The target is a CoA pyrophosphatase from Bacteroidota: MDLSFQKFVSSISARLSNPLPGEQSQLIMAPYNRSRKEEALAKDPSPRKSAVLVLFFHKRSEPHVLLMKRSSYNGTHSAQVSFPGGKVEQTDTDHFYTALREANEEVGVDRDSVEIIGELSELYIPPSRFLVNPVVGIYQNKPTWQLDPREVQEIIELPLSLLLDDSCCKNGEVLASSINQRIKAPYFDVYGHRVWGATAMMLSELKHIINAY

The starting antibody Fv, with its heavy and light chains each numbered sequentially, is: VH: DVQLQESGPSLVKPSQTLSLTCSVTGDSDTDAAWSWIRKFPGNRLEYMGYVLSDGSTGYNPSLKSRISITRDTSKNQYYLDLNSVTTEDTATYYCANLRNQYWGQGTLVTVSA VL: DIVLTQSPATLSVTPGNSVSLSCRASQSRLSFLHWYQQKSHESPRLLIKYVRLRASGIPSRFSGSGSGTDFTLSINSVETEDFGMYFCQQAQDGLPTFGGGTKLEIK

All structures here are predictions, and every outcome is computed from them rather than measured.

The first mutant combines heavy W34R and heavy L52M. W34 has no steady contact with the target, while L52 rests against target Q90 and T91. It ranks far worse than the starting baseline. No reliable pose emerges, so neither change can be singled out, although replacing a probably buried tryptophan with a charge may disturb the domain.

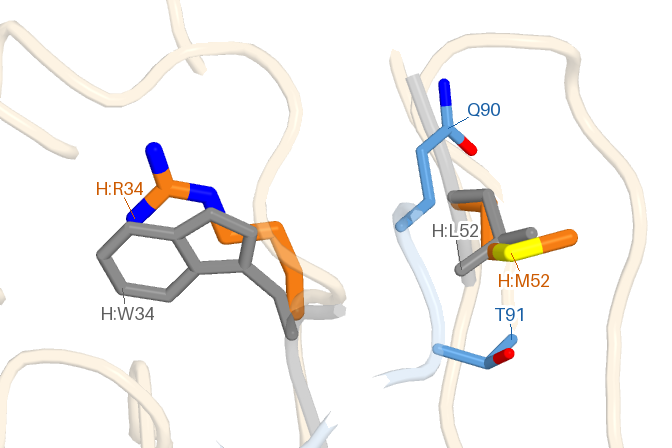
Heavy L52M and W34R are shown with target Q90 and T91, with old side chains gray, new ones orange and target residues blue. In every panel, a dashed line is a polar contact in that particular model; only those that persist from model to model count as bonds in the text.

Light L30W and light Y50R come next. L30 only grazes target D112, whereas Y50 hydrogen-bonds to target D94 and the Y97 backbone and packs against D94, F96, L100 and I116. The modelled interaction gets much weaker. The complex is too uncertain to read, but arginine is plausibly a poor substitute for a ring on this largely hydrophobic patch.

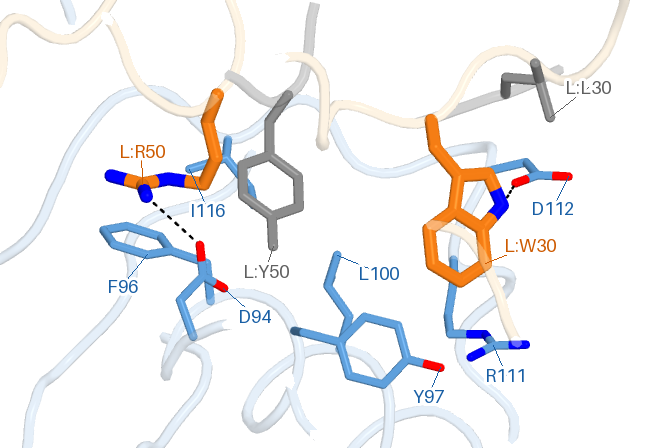
Light Y50R and L30W are shown with target D94, F96, Y97, L100, R111, D112 and I116.

Heavy A32P alters a residue that brushes target Q90, and light Y50E replaces the same well-connected tyrosine. Together they are predicted to be very damaging, and the binder has no dependable placement. Glutamate could be repelled by target D94, while proline could distort heavy CDR1.

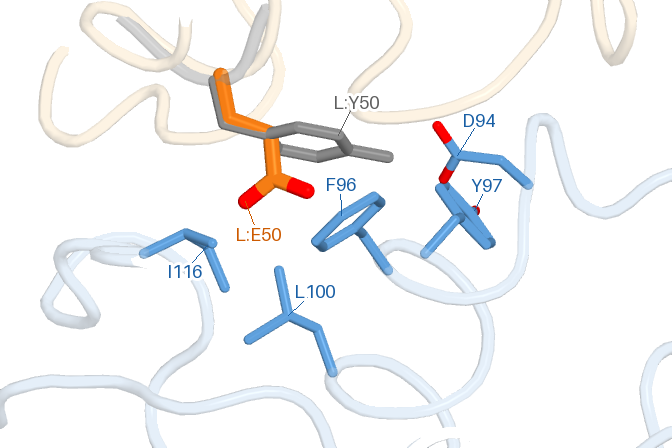
Light Y50E, overlaid on the baseline pose, is shown with target D94, F96, Y97, L100 and I116.

Another mutant pairs heavy N100Y with light R52K. N100 makes no lasting target contact, and R52 lies against target E115 in a salt bridge. This mutant ranks better and becomes the baseline. K52 keeps both the packing and the bridge, suggesting that either positive side chain suits E115, and Y100 just reaches target K49. These small differences do not reveal which change helps.

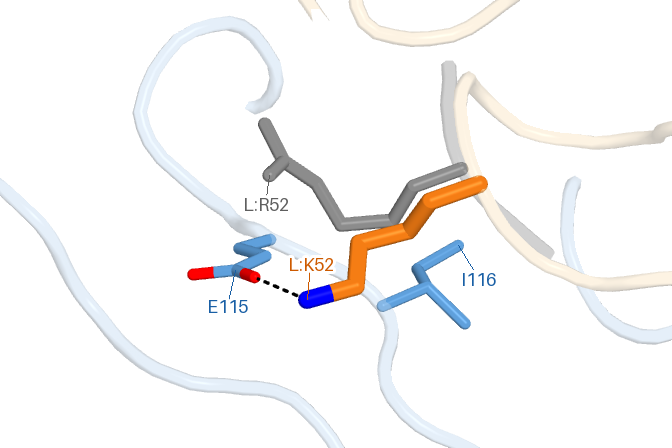
Light R52K is shown with target E115 and I116.

Light Q92E changes a glutamine that, in this baseline, only skims target Y97, R111 and D112. It is predicted to be tolerated, ranking about the same, and is not kept. The new carboxylate sits near the like charge of D112 without gaining a salt bridge, and heavy R99 stops packing on target T93.

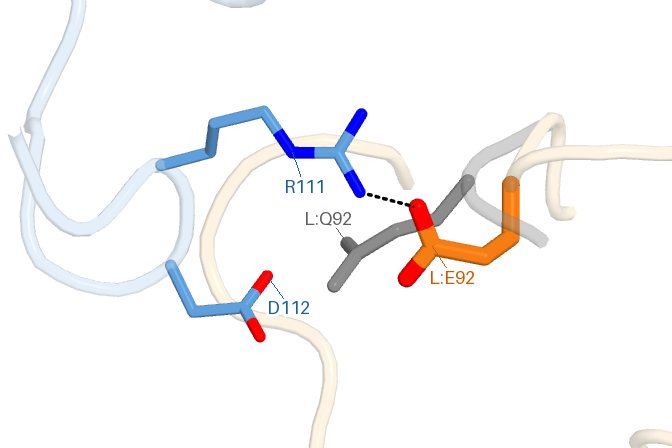
Light Q92E is shown with target R111 and D112.

Heavy L52G removes the side chain that covers target Q90 and T91, and light R29K alters one at the fringe of target D112. A much weaker binder is expected. With no trustworthy pose, the cause is unresolved, though losing the leucine's packing seems more disruptive than exchanging two positive residues.

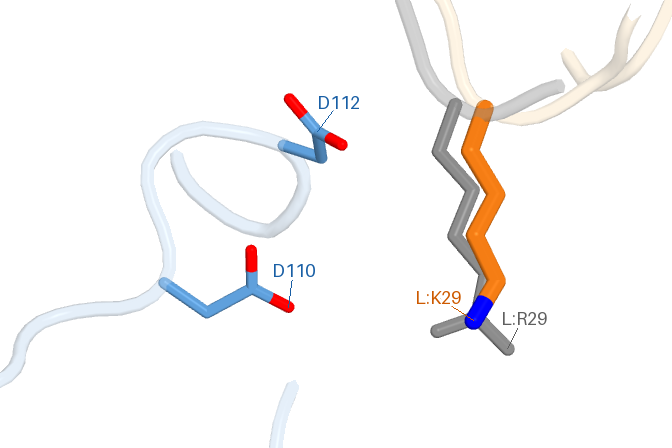
Light R29K is shown with target D110 and D112.

Heavy R99Q is tested with light Q92N. R99 hydrogen-bonds to the backbone of target E89, Q90 and D92 and packs on T93 and D94, while Q92 makes only glancing contacts. The pair ranks far worse. Q99 retains just the packing on T93, and N92 grazes target Y97. The loss of the arginine's hydrogen bonds is the likelier cause.

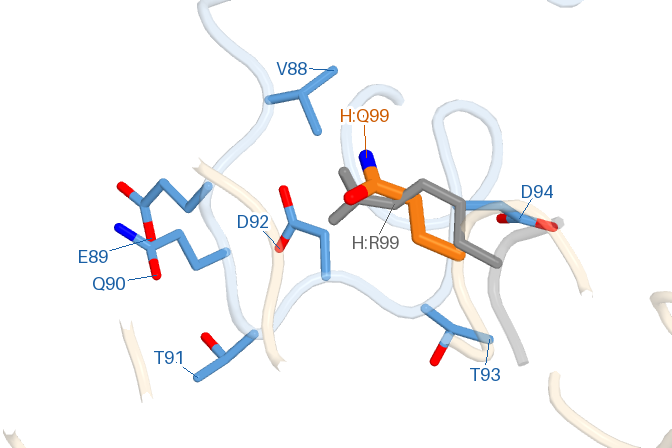
Heavy R99Q is shown with the target stretch from V88 to D94.

In the mutant with heavy A33L and light Y50L, the former alanine shares a backbone-to-backbone hydrogen bond with target Q90, and the former tyrosine engages target D94, F96, Y97 and I116. The modelled interaction weakens sharply, leaving no credible pose. Leucine might crowd the close backbone approach at heavy 33, and it lacks the hydroxyl of light Y50.

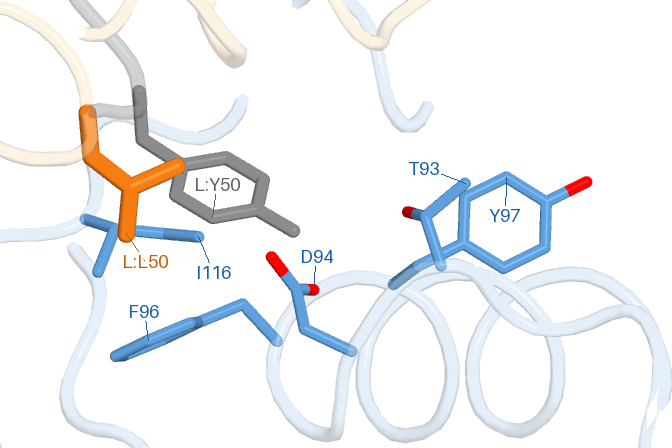
Light Y50L is shown with target T93, D94, F96, Y97 and I116.

Heavy R99K, made alone, keeps the charge of the residue that grips the backbone of target E89, Q90 and D92. It is predicted to be severely damaging. K99 packs on target T93 but makes none of those hydrogen bonds, and light S31 loses its bond to the target V114 backbone. Charge alone appears insufficient: arginine's broad guanidinium group can reach several backbone carbonyls at once.

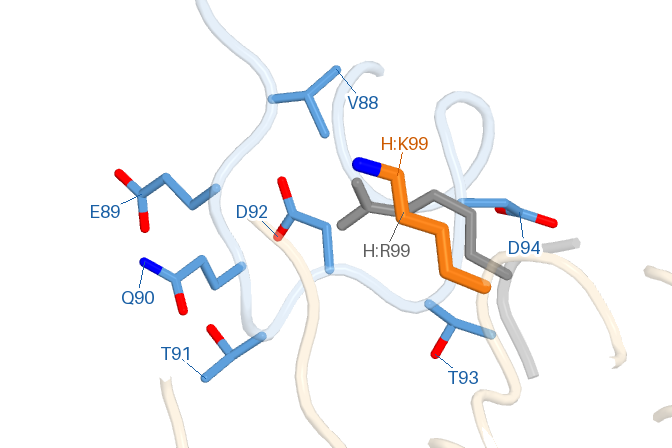
Heavy R99K is shown with the target stretch from V88 to D94.

Light F32M replaces a ring nestled against target Y97, L100 and R111. The mutant ranks worse. Methionine touches the same three residues, and light R29 gains a salt bridge to target D110. However, light S31 loses its hydrogen bonds to the backbone of target R111 and V114, and light D93 loses its bridge to R111. The rigid ring may hold these neighbors in register.

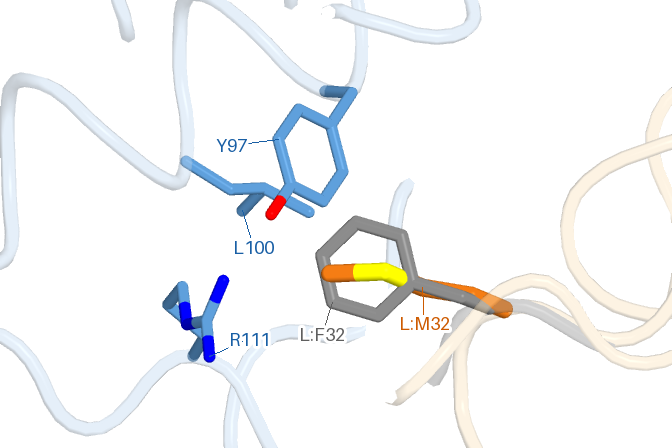
Light F32M is shown with target Y97, L100 and R111.

Light R29I and light A55E follow. R29 lightly touches target D112, and A55 has no steady contact. The result is expected to be a weaker binder. Neither new residue engages the target. Light K52 gains packing on target I117, but heavy R99 loses its packing on target D94, and light S31 and F32 both lose contacts with target R111. The effect seems indirect, perhaps involving the added negative charge near an acidic surface.

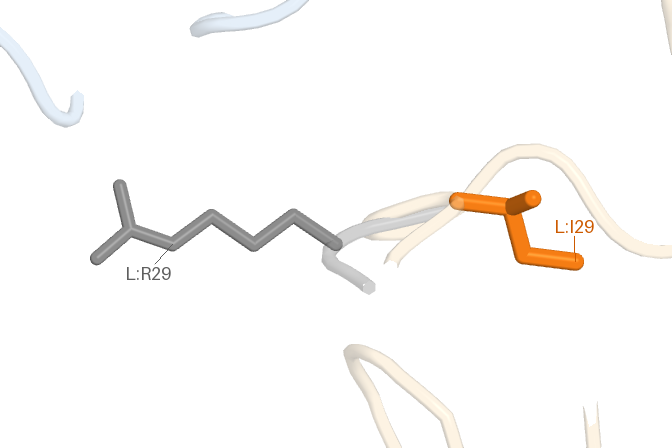
Light R29I is shown with the baseline binder overlaid on the mutant's pose and no target residue close enough to draw.

Heavy L52Q puts a polar side chain in place of the leucine lying on target Q90 and T91. The modelled interaction gets weaker. Glutamine packs on the same two residues, so the contacts do not explain the drop. It may be that burying an amide without a new hydrogen bond is less favorable than burying leucine.

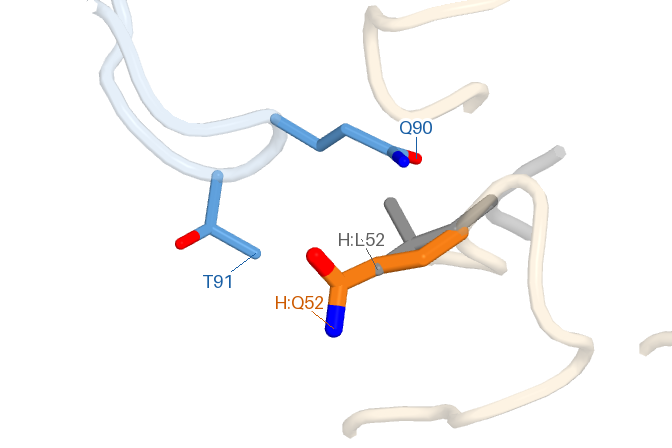
Heavy L52Q is shown with target Q90 and T91.

Heavy Q101D changes a residue with no steady target contact, and light R29V one that skims target D112. This combination ranks far worse and yields no reliable complex. The original contacts offer little explanation, though both changes make the binder more negative against an acid-rich site.

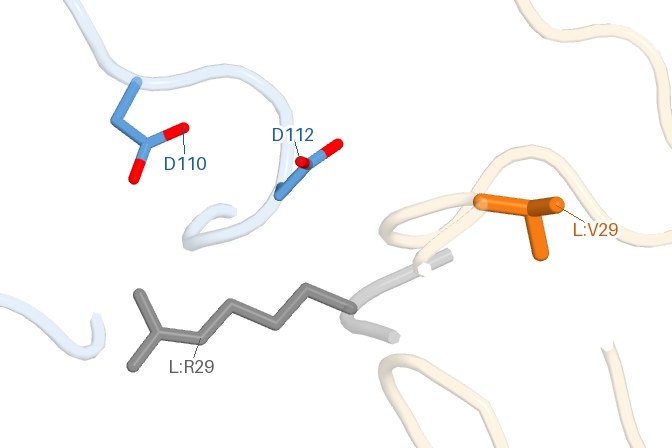
Light R29V, overlaid on the baseline pose, is shown with target D110 and D112.

Heavy S56K and light L30G both alter residues that have no consistent target contact in this baseline. The pair is predicted to be advantageous, and both changes are carried forward. K56 makes no steady contact, G30 grazes target D112, and light S31 loses its hydrogen bond to the target R111 backbone. The contacts do not account for the gain; added positive charge or a more adaptable light CDR1 could contribute.

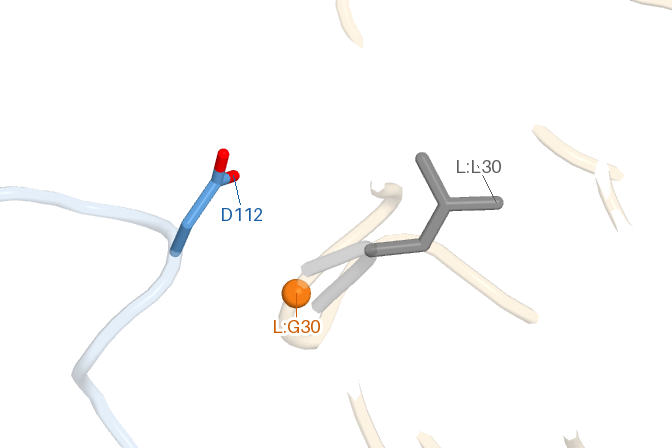
Light L30G is shown with target D112.

Heavy R99Q returns, now with light K49Y. R99 holds the backbone of target E89, Q90 and D92, and the framework lysine leans on target F96. The mutant is expected to be a far weaker binder. Light Y49 still packs on F96 and heavy Q99 on target T93 and D94, but the arginine's hydrogen bonds vanish, as does the one between heavy A33 and target Q90. As with lysine at heavy 99, losing the hold on this loop is the probable cause.

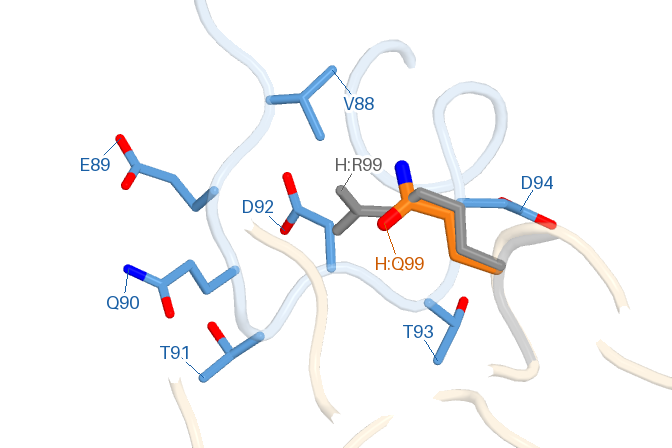
Heavy R99Q is shown with the target stretch from V88 to D94.

Heavy A33P is combined with light Y50L, altering the backbone partner of target Q90 and the tyrosine bonded to target D94 and Y97. It ranks far worse. Proline, which has no backbone NH, merely packs on Q90, and L50 keeps target F96 and I116 but neither hydrogen bond. Nearby, light S31 gains contacts with I116, light F32 trades target R111 for F96, and light L53 leaves F96. The new contacts apparently cannot offset the lost ones.

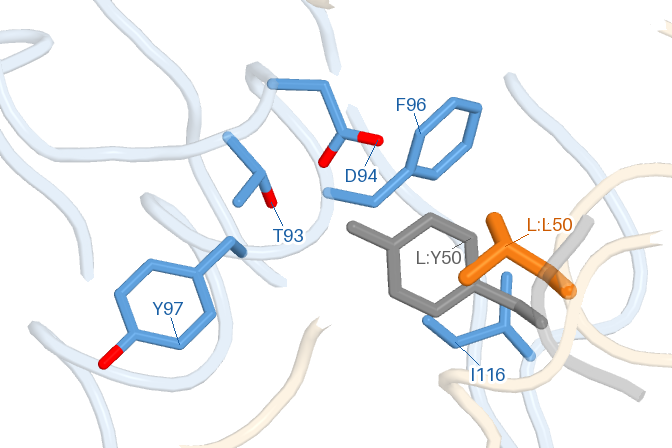
Light Y50L is shown with target T93, D94, F96, Y97 and I116.

Light Q92E is tried on the baseline that now includes heavy K56 and light G30, where the glutamine has a backbone hydrogen bond with target Y97. The modelled interaction gets stronger, and the change is kept. E92 preserves that bond and adds a salt bridge to target R111, despite remaining close to target D112. The bridge was absent when this change was neutral, so the intervening changes may have positioned the loop to form it.

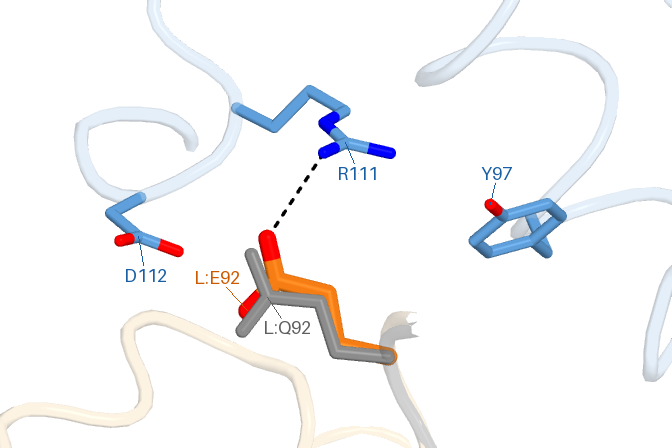
Light Q92E is shown with target Y97, R111 and D112.

The best design carries heavy S56K and N100Y with light L30G, R52K and Q92E. It ranks far better than the start and has a confidently predicted interface: VH: DVQLQESGPSLVKPSQTLSLTCSVTGDSDTDAAWSWIRKFPGNRLEYMGYVLSDGKTGYNPSLKSRISITRDTSKNQYYLDLNSVTTEDTATYYCANLRYQYWGQGTLVTVSA VL: DIVLTQSPATLSVTPGNSVSLSCRASQSRGSFLHWYQQKSHESPRLLIKYVKLRASGIPSRFSGSGSGTDFTLSINSVETEDFGMYFCQQAEDGLPTFGGGTKLEIK

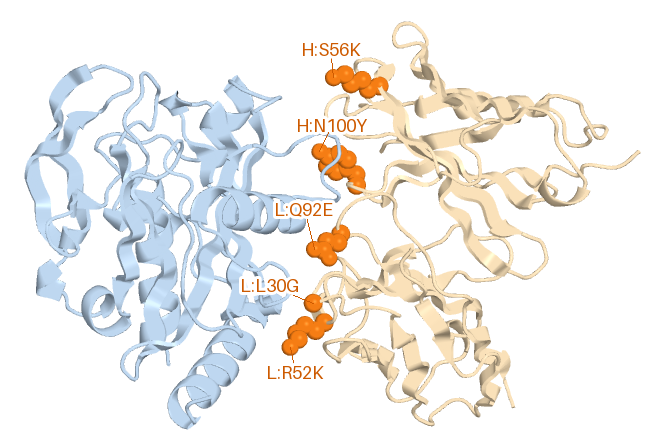
The final complex is shown with the target pale blue, the binder pale orange and side chains that differ from the start as orange spheres.

Against this target, the predictions favor a heavy chain that clasps the loop from E89 to D94. Arginine at heavy 99 bonds to the loop's backbone, and lysine does not substitute. Heavy A33 and S53 hydrogen-bond to target Q90, while heavy Y50 and L52 cover T91, with leucine preferred over glutamine at 52.

On the light chain, the predictions favor aromatic rings against the target helix bearing F96, Y97 and L100: phenylalanine at 32, and tyrosine at 50, which also bonds to target D94. Light K49 and L53 flank target F96, and light S31 bonds to the target V114 backbone. Around these sit matched charges, with a positive residue at light 52 for target E115, and light D93 and a suitably placed E92 for target R111.

The models argue against replacing heavy R99, heavy L52 or light F32. Replacing light Y50, heavy A33 or light R29 also looks risky, although those positions were only ever changed alongside another.